# Mutational analysis of a nanobody designed against a Hyphomicrobiales DNA primase

The target was DNA primase from Hyphomicrobiales, possibly a single domain of the protein.

Target sequence: MKRRRINFERVASAALAAAPSIVSRWLPDGRREGVEWVARNPKRGDRRHGSLKINLSTGKWADFATGDGGRDLVALAAFLFDLKQPEAAEKVAGMLGVMAYDD

Starting nanobody sequence, numbered sequentially along the chain: EVQLVESGGGLVQPGRSLTLSCAASGFTLGLSRTGWYRQAPGKQRELVAAIMKRLIAYADSVKGRFTISRDNAKNSIYLQMNSLRPEDTALYYCARRDVFSLSRDYDVWGQGTQVTVSS

Structure prediction before any mutation:
């Protein structure tokens, strides 16, 4: 019997479809600026300017002050909540009501 | 049963400090976003400070004056409020919001503790 695998792309695609709702839930002190959600990086002590940016059209994100970044909101969850990628995918899938695993 | 119980409110003079406490029962604070919200008479409830693991957010109006912290052993969060101003007068609520849910139905609110800043 094959080992069940997490379909990261399905979870990331579902997350992107709900990106404004997700980022506002995760980073409520941020705001939308064009196609980006701009927020303070909560892992830094300095909260003056929004160095963490998430592209709501692609799901890619980066903190231009620290060099942290990722390609999708699953990676963002892993970063923000100190989760491993599989755990983050499972949590995000549950949040969205989608299947995390392949048949 | 999930409960949040606030304490530490009171009447203080401007410029003084207060510490609010919020004890959680029925859940572990770990992955839950727990924080402080306040509502002044005639105004909407607003975020003051929230914490989840190492994520901390503050309202702009309290930055540099208020500090949120968490004690996982006591399953509690705290709000240290320094340099209090009359506009900080409000009913302060502790709340848990499940960051892995888009629904407010799973949010939990305490009963609130009154903070009054007056000369």
């Amino acid at each position: 019997m094959k080992r069940r695998r997490i379909n990261f792309e399905r979870v990331a695609s579902a997350a992107l479809a709900a990106a404004p709702s997700i980022v506002s839930r995760w980073l409520p002190d941020g705001r939308r600026e064009g196609v980006e959600w701009v927020a303070r990086n909560p892992k830094r002590g300095d909260r003056r300017h929004g160095s963490l940016k998430i592209n709501l059209s692609t799901g890619k994100w980066a903190d231009f002050a620290t060099g942290d970044g990722g390609r999708d909101l699953v990676a963002l969850a892993a970063f923000l909540f100190d989760l491993k990628q599989p755990e983050a995918a499972e949590k995000v899938a549950g949040m969205l009501g989608v299947m995390a695993y392949d048949d | 049963e999930v409960q949040l119980v606030e304490s530490g409110g009171g009447l203080v003079q401007p410029g003084r400090s207060l510490t609010l406490s919020c004890a959680a029962s029925g859940f572990t604070l770990g992955l839950s976003r727990t924080g402080w919200y306040r509502q002044a008479p005639g105004k909407q409830r607003e975020l003051v400070a929230a914490i989840m693991k190492r994520l901390i957010a503050y309202a702009d109006s309290v930055k540099g004056r208020f500090t949120i912290s968490r004690d996982n052993a006591k399953n509690s969060i705290y709000l240290q409020m320094n340099s209090l101003r009359p506009e900080d007068t409000a009913l302060y609520y502790c709340a848990r919001r499940d960051v892995f849910s888009l629904s407010r139905d799973y949010d939990v609110w305490g009963q609130g503790t009154q903070v009054t800043v007056s000369s």

All structures and binding effects described here were computed, not measured, and should be read as predictions.

## 1. L55F

Taken on its own, L55F appeared binding-neutral in the prediction. In the starting nanobody, Leu55 of CDR2 lay against target Pro42, Leu80 and Phe81, whereas Phe55 touched only Pro42. The larger ring thus found no additional surface, and the starting design remained the incumbent.

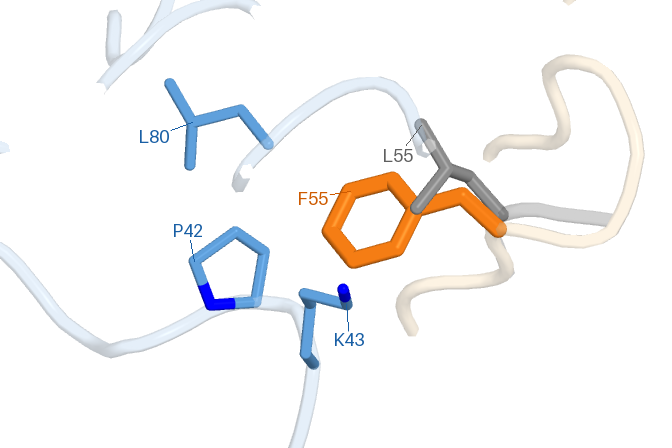
L55F near target Pro42, Lys43 and Leu80 (blue), with the old side chain gray, the new one orange and the old binder superposed on the new pose. The close-ups each come from a single predicted structure, whose polar contacts are dashed; a bond that most other predictions lack is treated as absent in the text.

## 2. K53L

In our computational screen, K53L was predicted to strengthen binding. Lys53 of CDR2 had hydrogen-bonded to the backbone of target Phe81 and Asp82, while Leu53 rested against Pro42 and Phe81, which suggested that this nonpolar patch suited an aliphatic side chain.

The pose also shifted. Binder Leu31 reached target Phe81, binder Met52 moved from Phe81 to Trp26, and binder Arg54 gained a hydrogen bond to the target backbone at Lys43. Binder Leu55 parted from Leu80 and Phe81. The mutant became the incumbent.

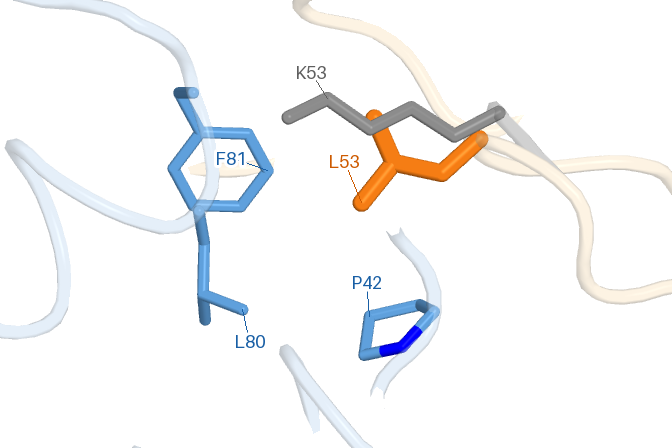
K53L near target Pro42, Leu80 and Phe81, with the old binder superposed on the new pose.

## 3. L53F

The L53F substitution reduced predicted affinity for the target. Phe53 kept the leucine's contacts with target Pro42 and Phe81 and added Leu80, but neighboring binder Arg54 lost its hydrogen bond to the backbone of target Lys43. The ring may have been accommodated at the expense of the adjoining loop. Leu53 was retained.

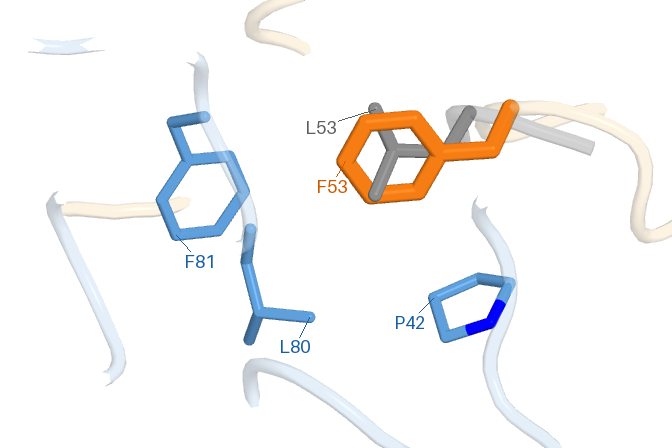
L53F beside target Pro42, Leu80 and Phe81.

## 4. L102W

As a result of L102W, computed affinity toward the target fell. Leu102 of CDR3 touched target Met95 and made a backbone hydrogen bond to Arg25. Trp102 preserved these interactions, spread across target Ser21, Ile22 and Arg25, and hydrogen-bonded to the Met95 backbone. Elsewhere, binder Arg54 met target Pro42, and binder Arg104 no longer lay near the similarly charged Arg25. These apparently favorable changes did not explain the decline. The mutant was discarded.

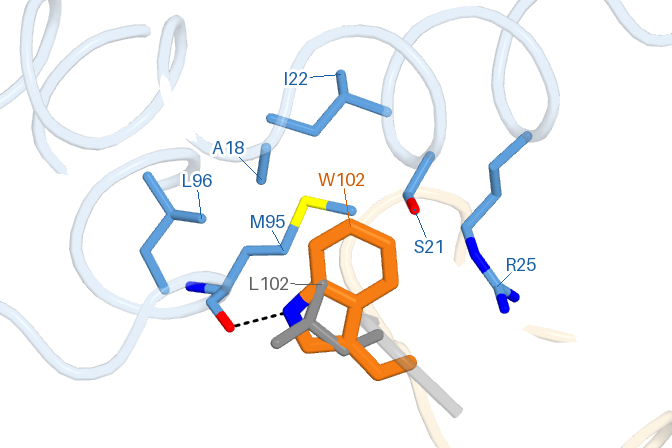
L102W among target Ser21, Ile22, Arg25 and Met95.

## 5. L55Q

The predicted effect of L55Q was stronger binding. Like the leucine before it, Gln55 lay along target Pro28, Asp29 and Pro42, but it also hydrogen-bonded to the backbone of Trp26 and Asp29. Binder Arg54 additionally came into contact with Pro42. An amide can both donate and accept hydrogen bonds, so glutamine probably satisfied backbone groups that leucine could only cover. L55Q was carried forward with K53L.

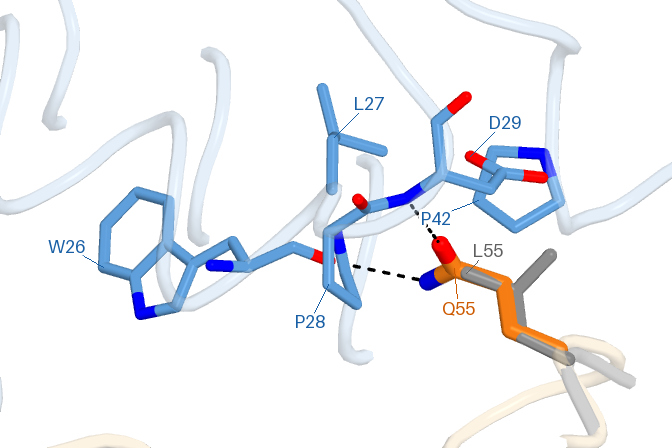
L55Q alongside target Trp26, Leu27, Pro28, Asp29 and Pro42.

## 6. F100V

Taken on its own, F100V appeared to disfavor modeled binding strongly. Phe100 of CDR3 sat among target Trp26, Ala77, Phe81, Leu83, Lys91 and Met95, a largely hydrophobic pocket. The valine mutant could not be placed reliably on the target, so its contacts were unknown. A short, branched side chain presumably could not fill the space occupied by the ring. The incumbent was kept.

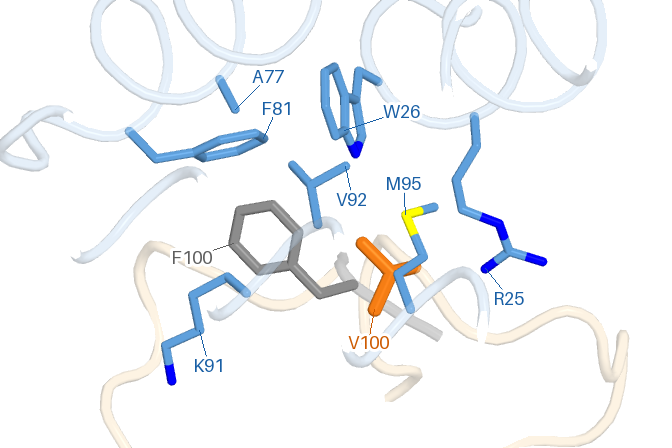
F100V near target Trp26, Ala77, Phe81, Lys91 and Met95, with the mutant superposed on the earlier design's pose.

## 7. L53F in the Gln55 background

In our screen, L53F was again predicted to weaken binding, this time with Gln55 present. Leu53 and Phe53 both contacted target Pro42, Leu80 and Phe81, and the differences lay in their neighbors. Binder Gln55 gained a hydrogen bond to target Asp29 but lost its bond to the Trp26 backbone and its contact with Pro28, while binder Arg54 separated from Pro42. As before, extra bulk seemed to disturb the rest of CDR2, and Leu53 stayed.

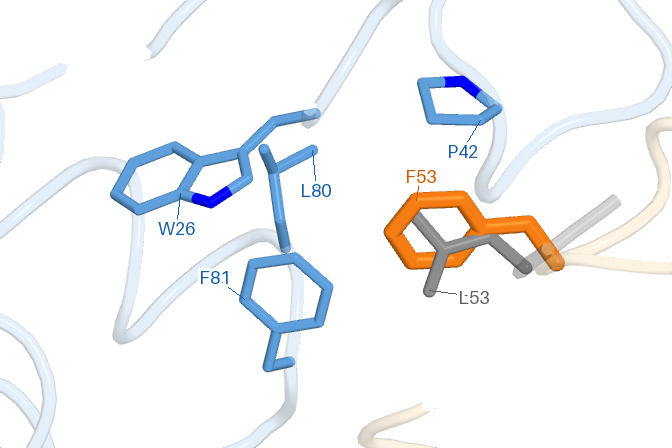
L53F beside target Trp26, Pro42, Leu80 and Phe81.

## 8. F100L

The F100L substitution sharply reduced predicted affinity. Whereas Phe100 had occupied the pocket around target Trp26, Phe81 and Met95, the leucine mutant yielded no dependable binding geometry. Together with the valine result, this implied that hydrophobicity alone was insufficient and that the pocket favored the size or flat aromatic face of phenylalanine. Phe100 was retained.

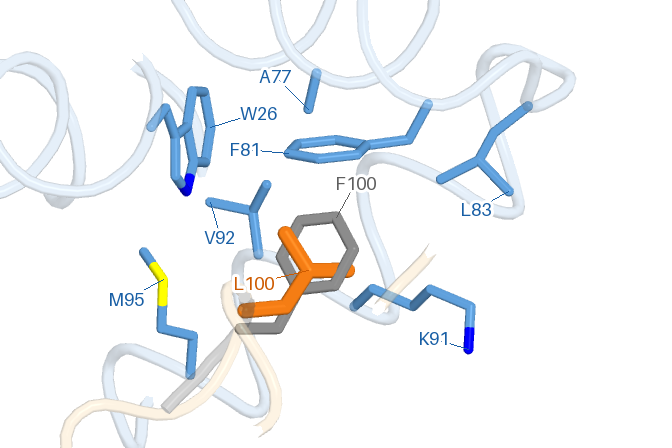
L100 in place of Phe100 (F100L) among target Trp26, Ala77, Phe81, Leu83, Lys91 and Met95.

## 9. L102Y

As a result of L102Y, modeled affinity toward the target declined. Leu102 of the incumbent contacted target Met95, and Tyr102 added contact with Leu96 and a backbone hydrogen bond to Arg25. As with tryptophan, the contacts did not account for the outcome, although the two mutants together suggested that large aromatic residues suited this position poorly. The incumbent was unchanged.

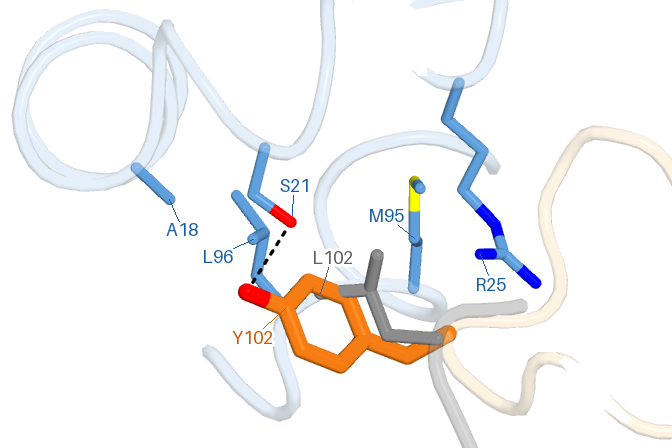
L102Y near target Ser21, Arg25, Met95 and Leu96.

## 10. V99Y

The expected effect of V99Y was much weaker binding. At this CDR3 position, valine and tyrosine each touched target Phe81 and made a backbone hydrogen bond to Trp26. In CDR2, however, Gln55 lost its hydrogen bond to the Trp26 backbone and its contact with target Pro28. The larger residue may have disturbed the way both loops met around Trp26. Val99 was kept.

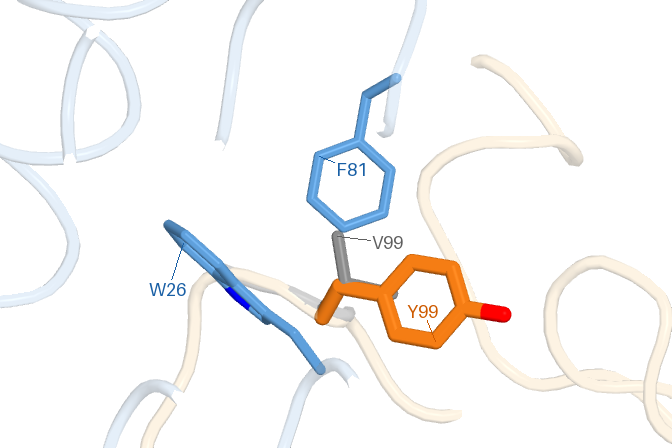
V99Y beside target Trp26 and Phe81.

## 11. M52L

Taken on its own, M52L appeared to favor binding in the prediction. Leu52 of CDR2 lay against target Trp26 and Pro28, as methionine had, while binder Arg54 gained a main-chain hydrogen bond with the backbone of target Pro42. The less flexible leucine may have seated the loop better on the same nonpolar surface. M52L joined K53L and L55Q in the incumbent.

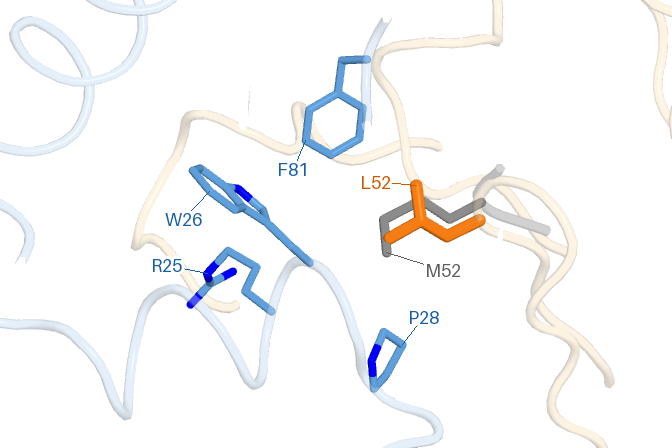
M52L near target Arg25, Trp26, Pro28 and Phe81.

## 12. R97E

In our computational screen, R97E was predicted to weaken binding greatly. Arg97 of CDR3 had been close to the positive charge of target Arg25, and Glu97 replaced that pairing with a salt bridge. The pose moved, however. Binder Leu31 left target Phe81, binder Leu53 left Pro42, and binder Leu52 exchanged Trp26 for Phe81. Framework Lys63 also came up against target Arg40, creating another like-charge pair. The rearrangement probably cost more than the salt bridge returned, and Arg97 was retained.

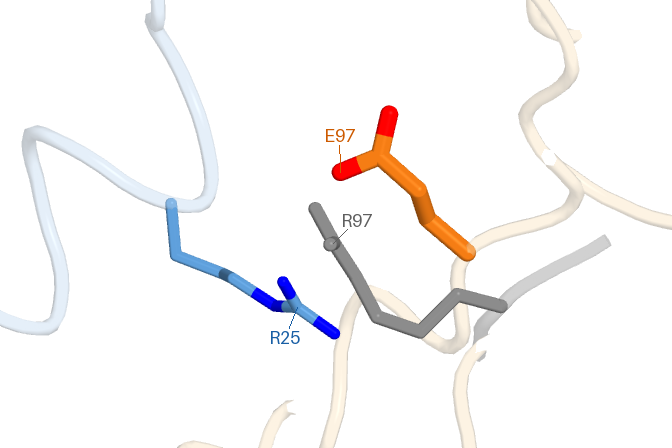
R97E opposite target Arg25.

## 13. L53A

The L53A substitution greatly reduced computed affinity. Leu53 had covered target Pro42, Leu80 and Phe81, whereas Ala53 made no persistent contact, and binder Arg54 lost its main-chain hydrogen bond with Pro42. A methyl group was presumably too short to reach the patch. Leucine, which had also fared better than lysine and phenylalanine, stayed in place.

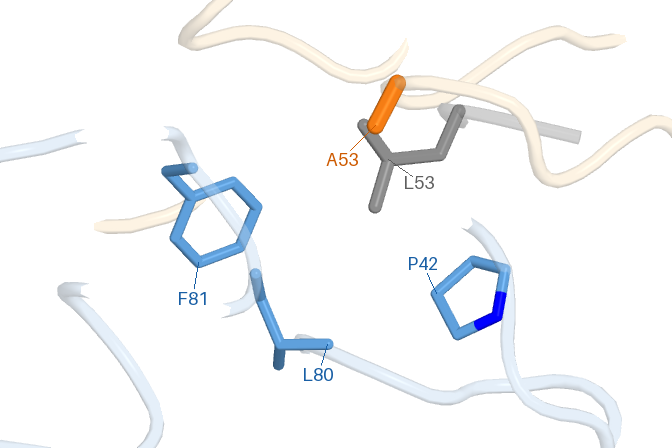
L53A near target Pro42, Leu80 and Phe81.

## 14. Q55L

As a result of the reversion Q55L, predicted affinity decreased. Leu55 still touched target Asp29 and Pro42 but lacked the glutamine's hydrogen bonds to the Trp26 and Asp29 backbone and its contacts with Leu27 and Pro28. Binder Arg54 also lost contact with target Pro42, as did binder Phe100 with target Val92. The result supported a role for the amide, and Gln55 was kept.

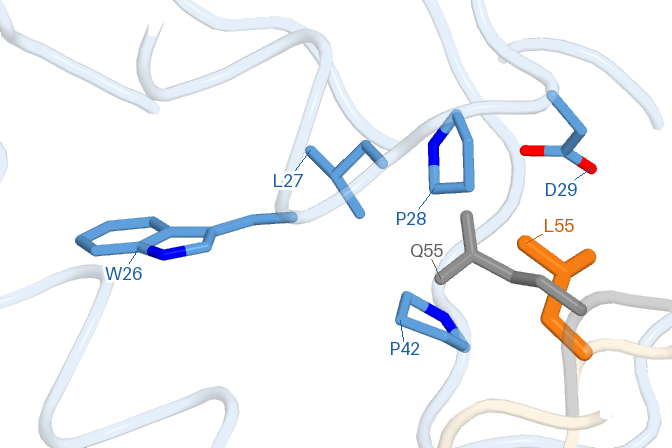
Q55L alongside target Trp26, Leu27, Pro28, Asp29 and Pro42.

## 15. T34M and R104L

The predicted effect of T34M and R104L together was stronger binding. Position 34 in CDR1 made no sustained target contact as either threonine or methionine. In CDR3, Arg104 had only grazed target Arg25, whereas Leu104 settled against it. Leucine could plausibly use the aliphatic part of Arg25 without bringing another positive charge nearby, and Met34 might have acted within the nanobody. Neither mutation was tested alone, so their contributions could not be separated. Both were carried forward.

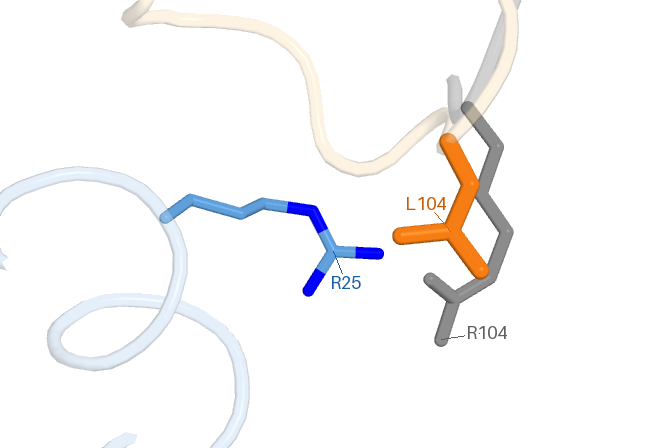
R104L beside target Arg25.

## 16. Q55G

Taken on its own, Q55G appeared highly unfavorable for modeled binding. Gln55 had hydrogen-bonded to the target backbone at Trp26 and Asp29 while contacting Leu27, Pro28, Asp29 and Pro42. With glycine, no reliable placement of the nanobody emerged. Loss of the side chain and added loop flexibility may both have contributed. The incumbent stood.

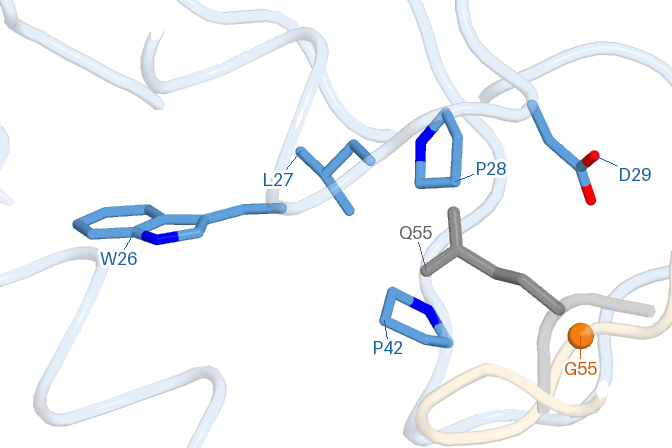
Q55G near target Trp26, Leu27, Pro28, Asp29 and Pro42.

## 17. Q55R

In our screen, Q55R was predicted to weaken binding severely. Arg55 formed a salt bridge with target Asp29 and still touched Pro42, but it gave up the glutamine's hydrogen bonds to the target backbone and lay against the positively charged target Arg40. Binder Arg54 also lost contact with target Pro42 and Gly45. Pairing with Asp29 apparently could not offset these changes, and the mutant was discarded.

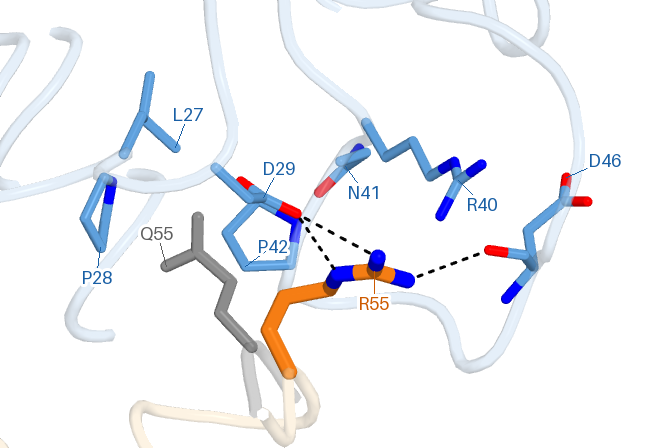
Q55R among target Pro28, Asp29, Arg40 and Pro42.

## 18. S103A

The S103A substitution was approximately neutral with respect to predicted affinity. Ser103 of CDR3 made only marginal contact with target Arg25. Ala103 formed a backbone hydrogen bond to that residue, while binder Leu102 lost its packing against it. These changes may have canceled, and the serine hydroxyl seemed dispensable. The mutation was not adopted.

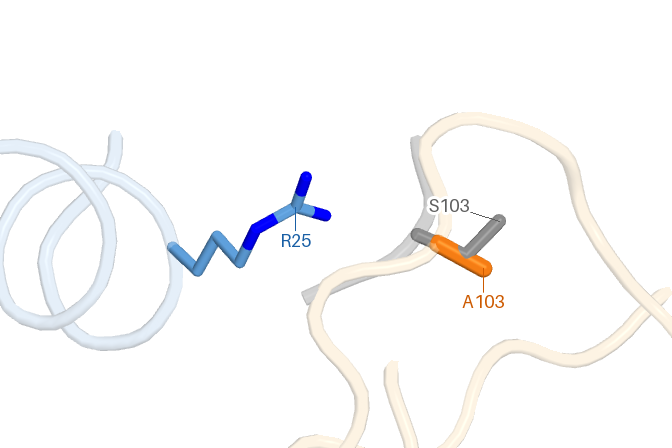
S103A beside target Arg25.

## Final design and preferences of the target

The best design was mutant 15, which carried T34M, M52L, K53L, L55Q and R104L. It was predicted to bind far better than the starting nanobody, and its interface was modeled with confidence.

Final sequence: EVQLVESGGGLVQPGRSLTLSCAASGFTLGLSRMGWYRQAPGKQRELVAAILLRQIAYADSVKGRFTISRDNAKNSIYLQMNSLRPEDTALYYCARRDVFSLSLDYDVWGQGTQVTVSS

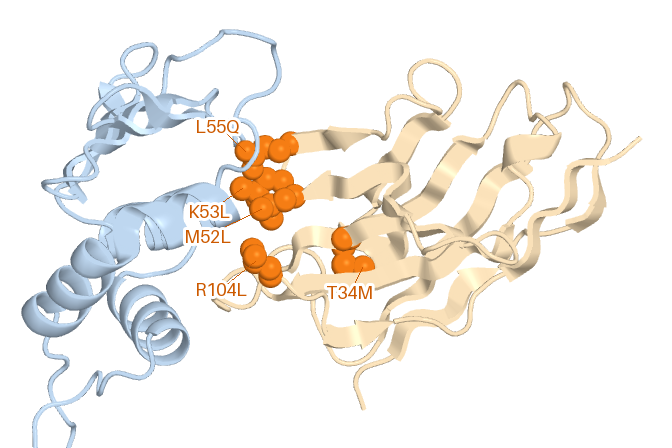
The final complex, with the target pale blue, the binder pale orange and the side chains that differ from the start shown as orange spheres.

The predictions favored a binder that covered the nonpolar surface around target Trp26 and Phe81 and hydrogen-bonded to the nearby backbone. In CDR3, this meant phenylalanine at position 100 to fill the pocket, with compact valine at 99 and leucine at 102 against target Met95. Leucine at 104, against target Arg25, was supported only in combination with Met34. In CDR2, the preferred residues were leucine at 52 for target Trp26 and Pro28, leucine at 53 for Pro42 and Phe81, and glutamine at 55 for the backbone of Trp26 and Asp29. Binder Arg54 engaged the target loop from Pro42 to Gly45, and binder Leu31 touched Phe81 and Lys91, but neither position was varied.

The predictions disfavored smaller side chains at binder positions 53 and 100, aromatic residues at 53, 99 and 102, and replacement of Gln55 with leucine, glycine or arginine. Mutants that introduced a salt bridge to target Arg25 or Asp29 while disrupting existing contacts fared far worse. Overall, the models favored side chains that fitted their own site and preserved their neighbors' interactions over those that simply touched more of the target.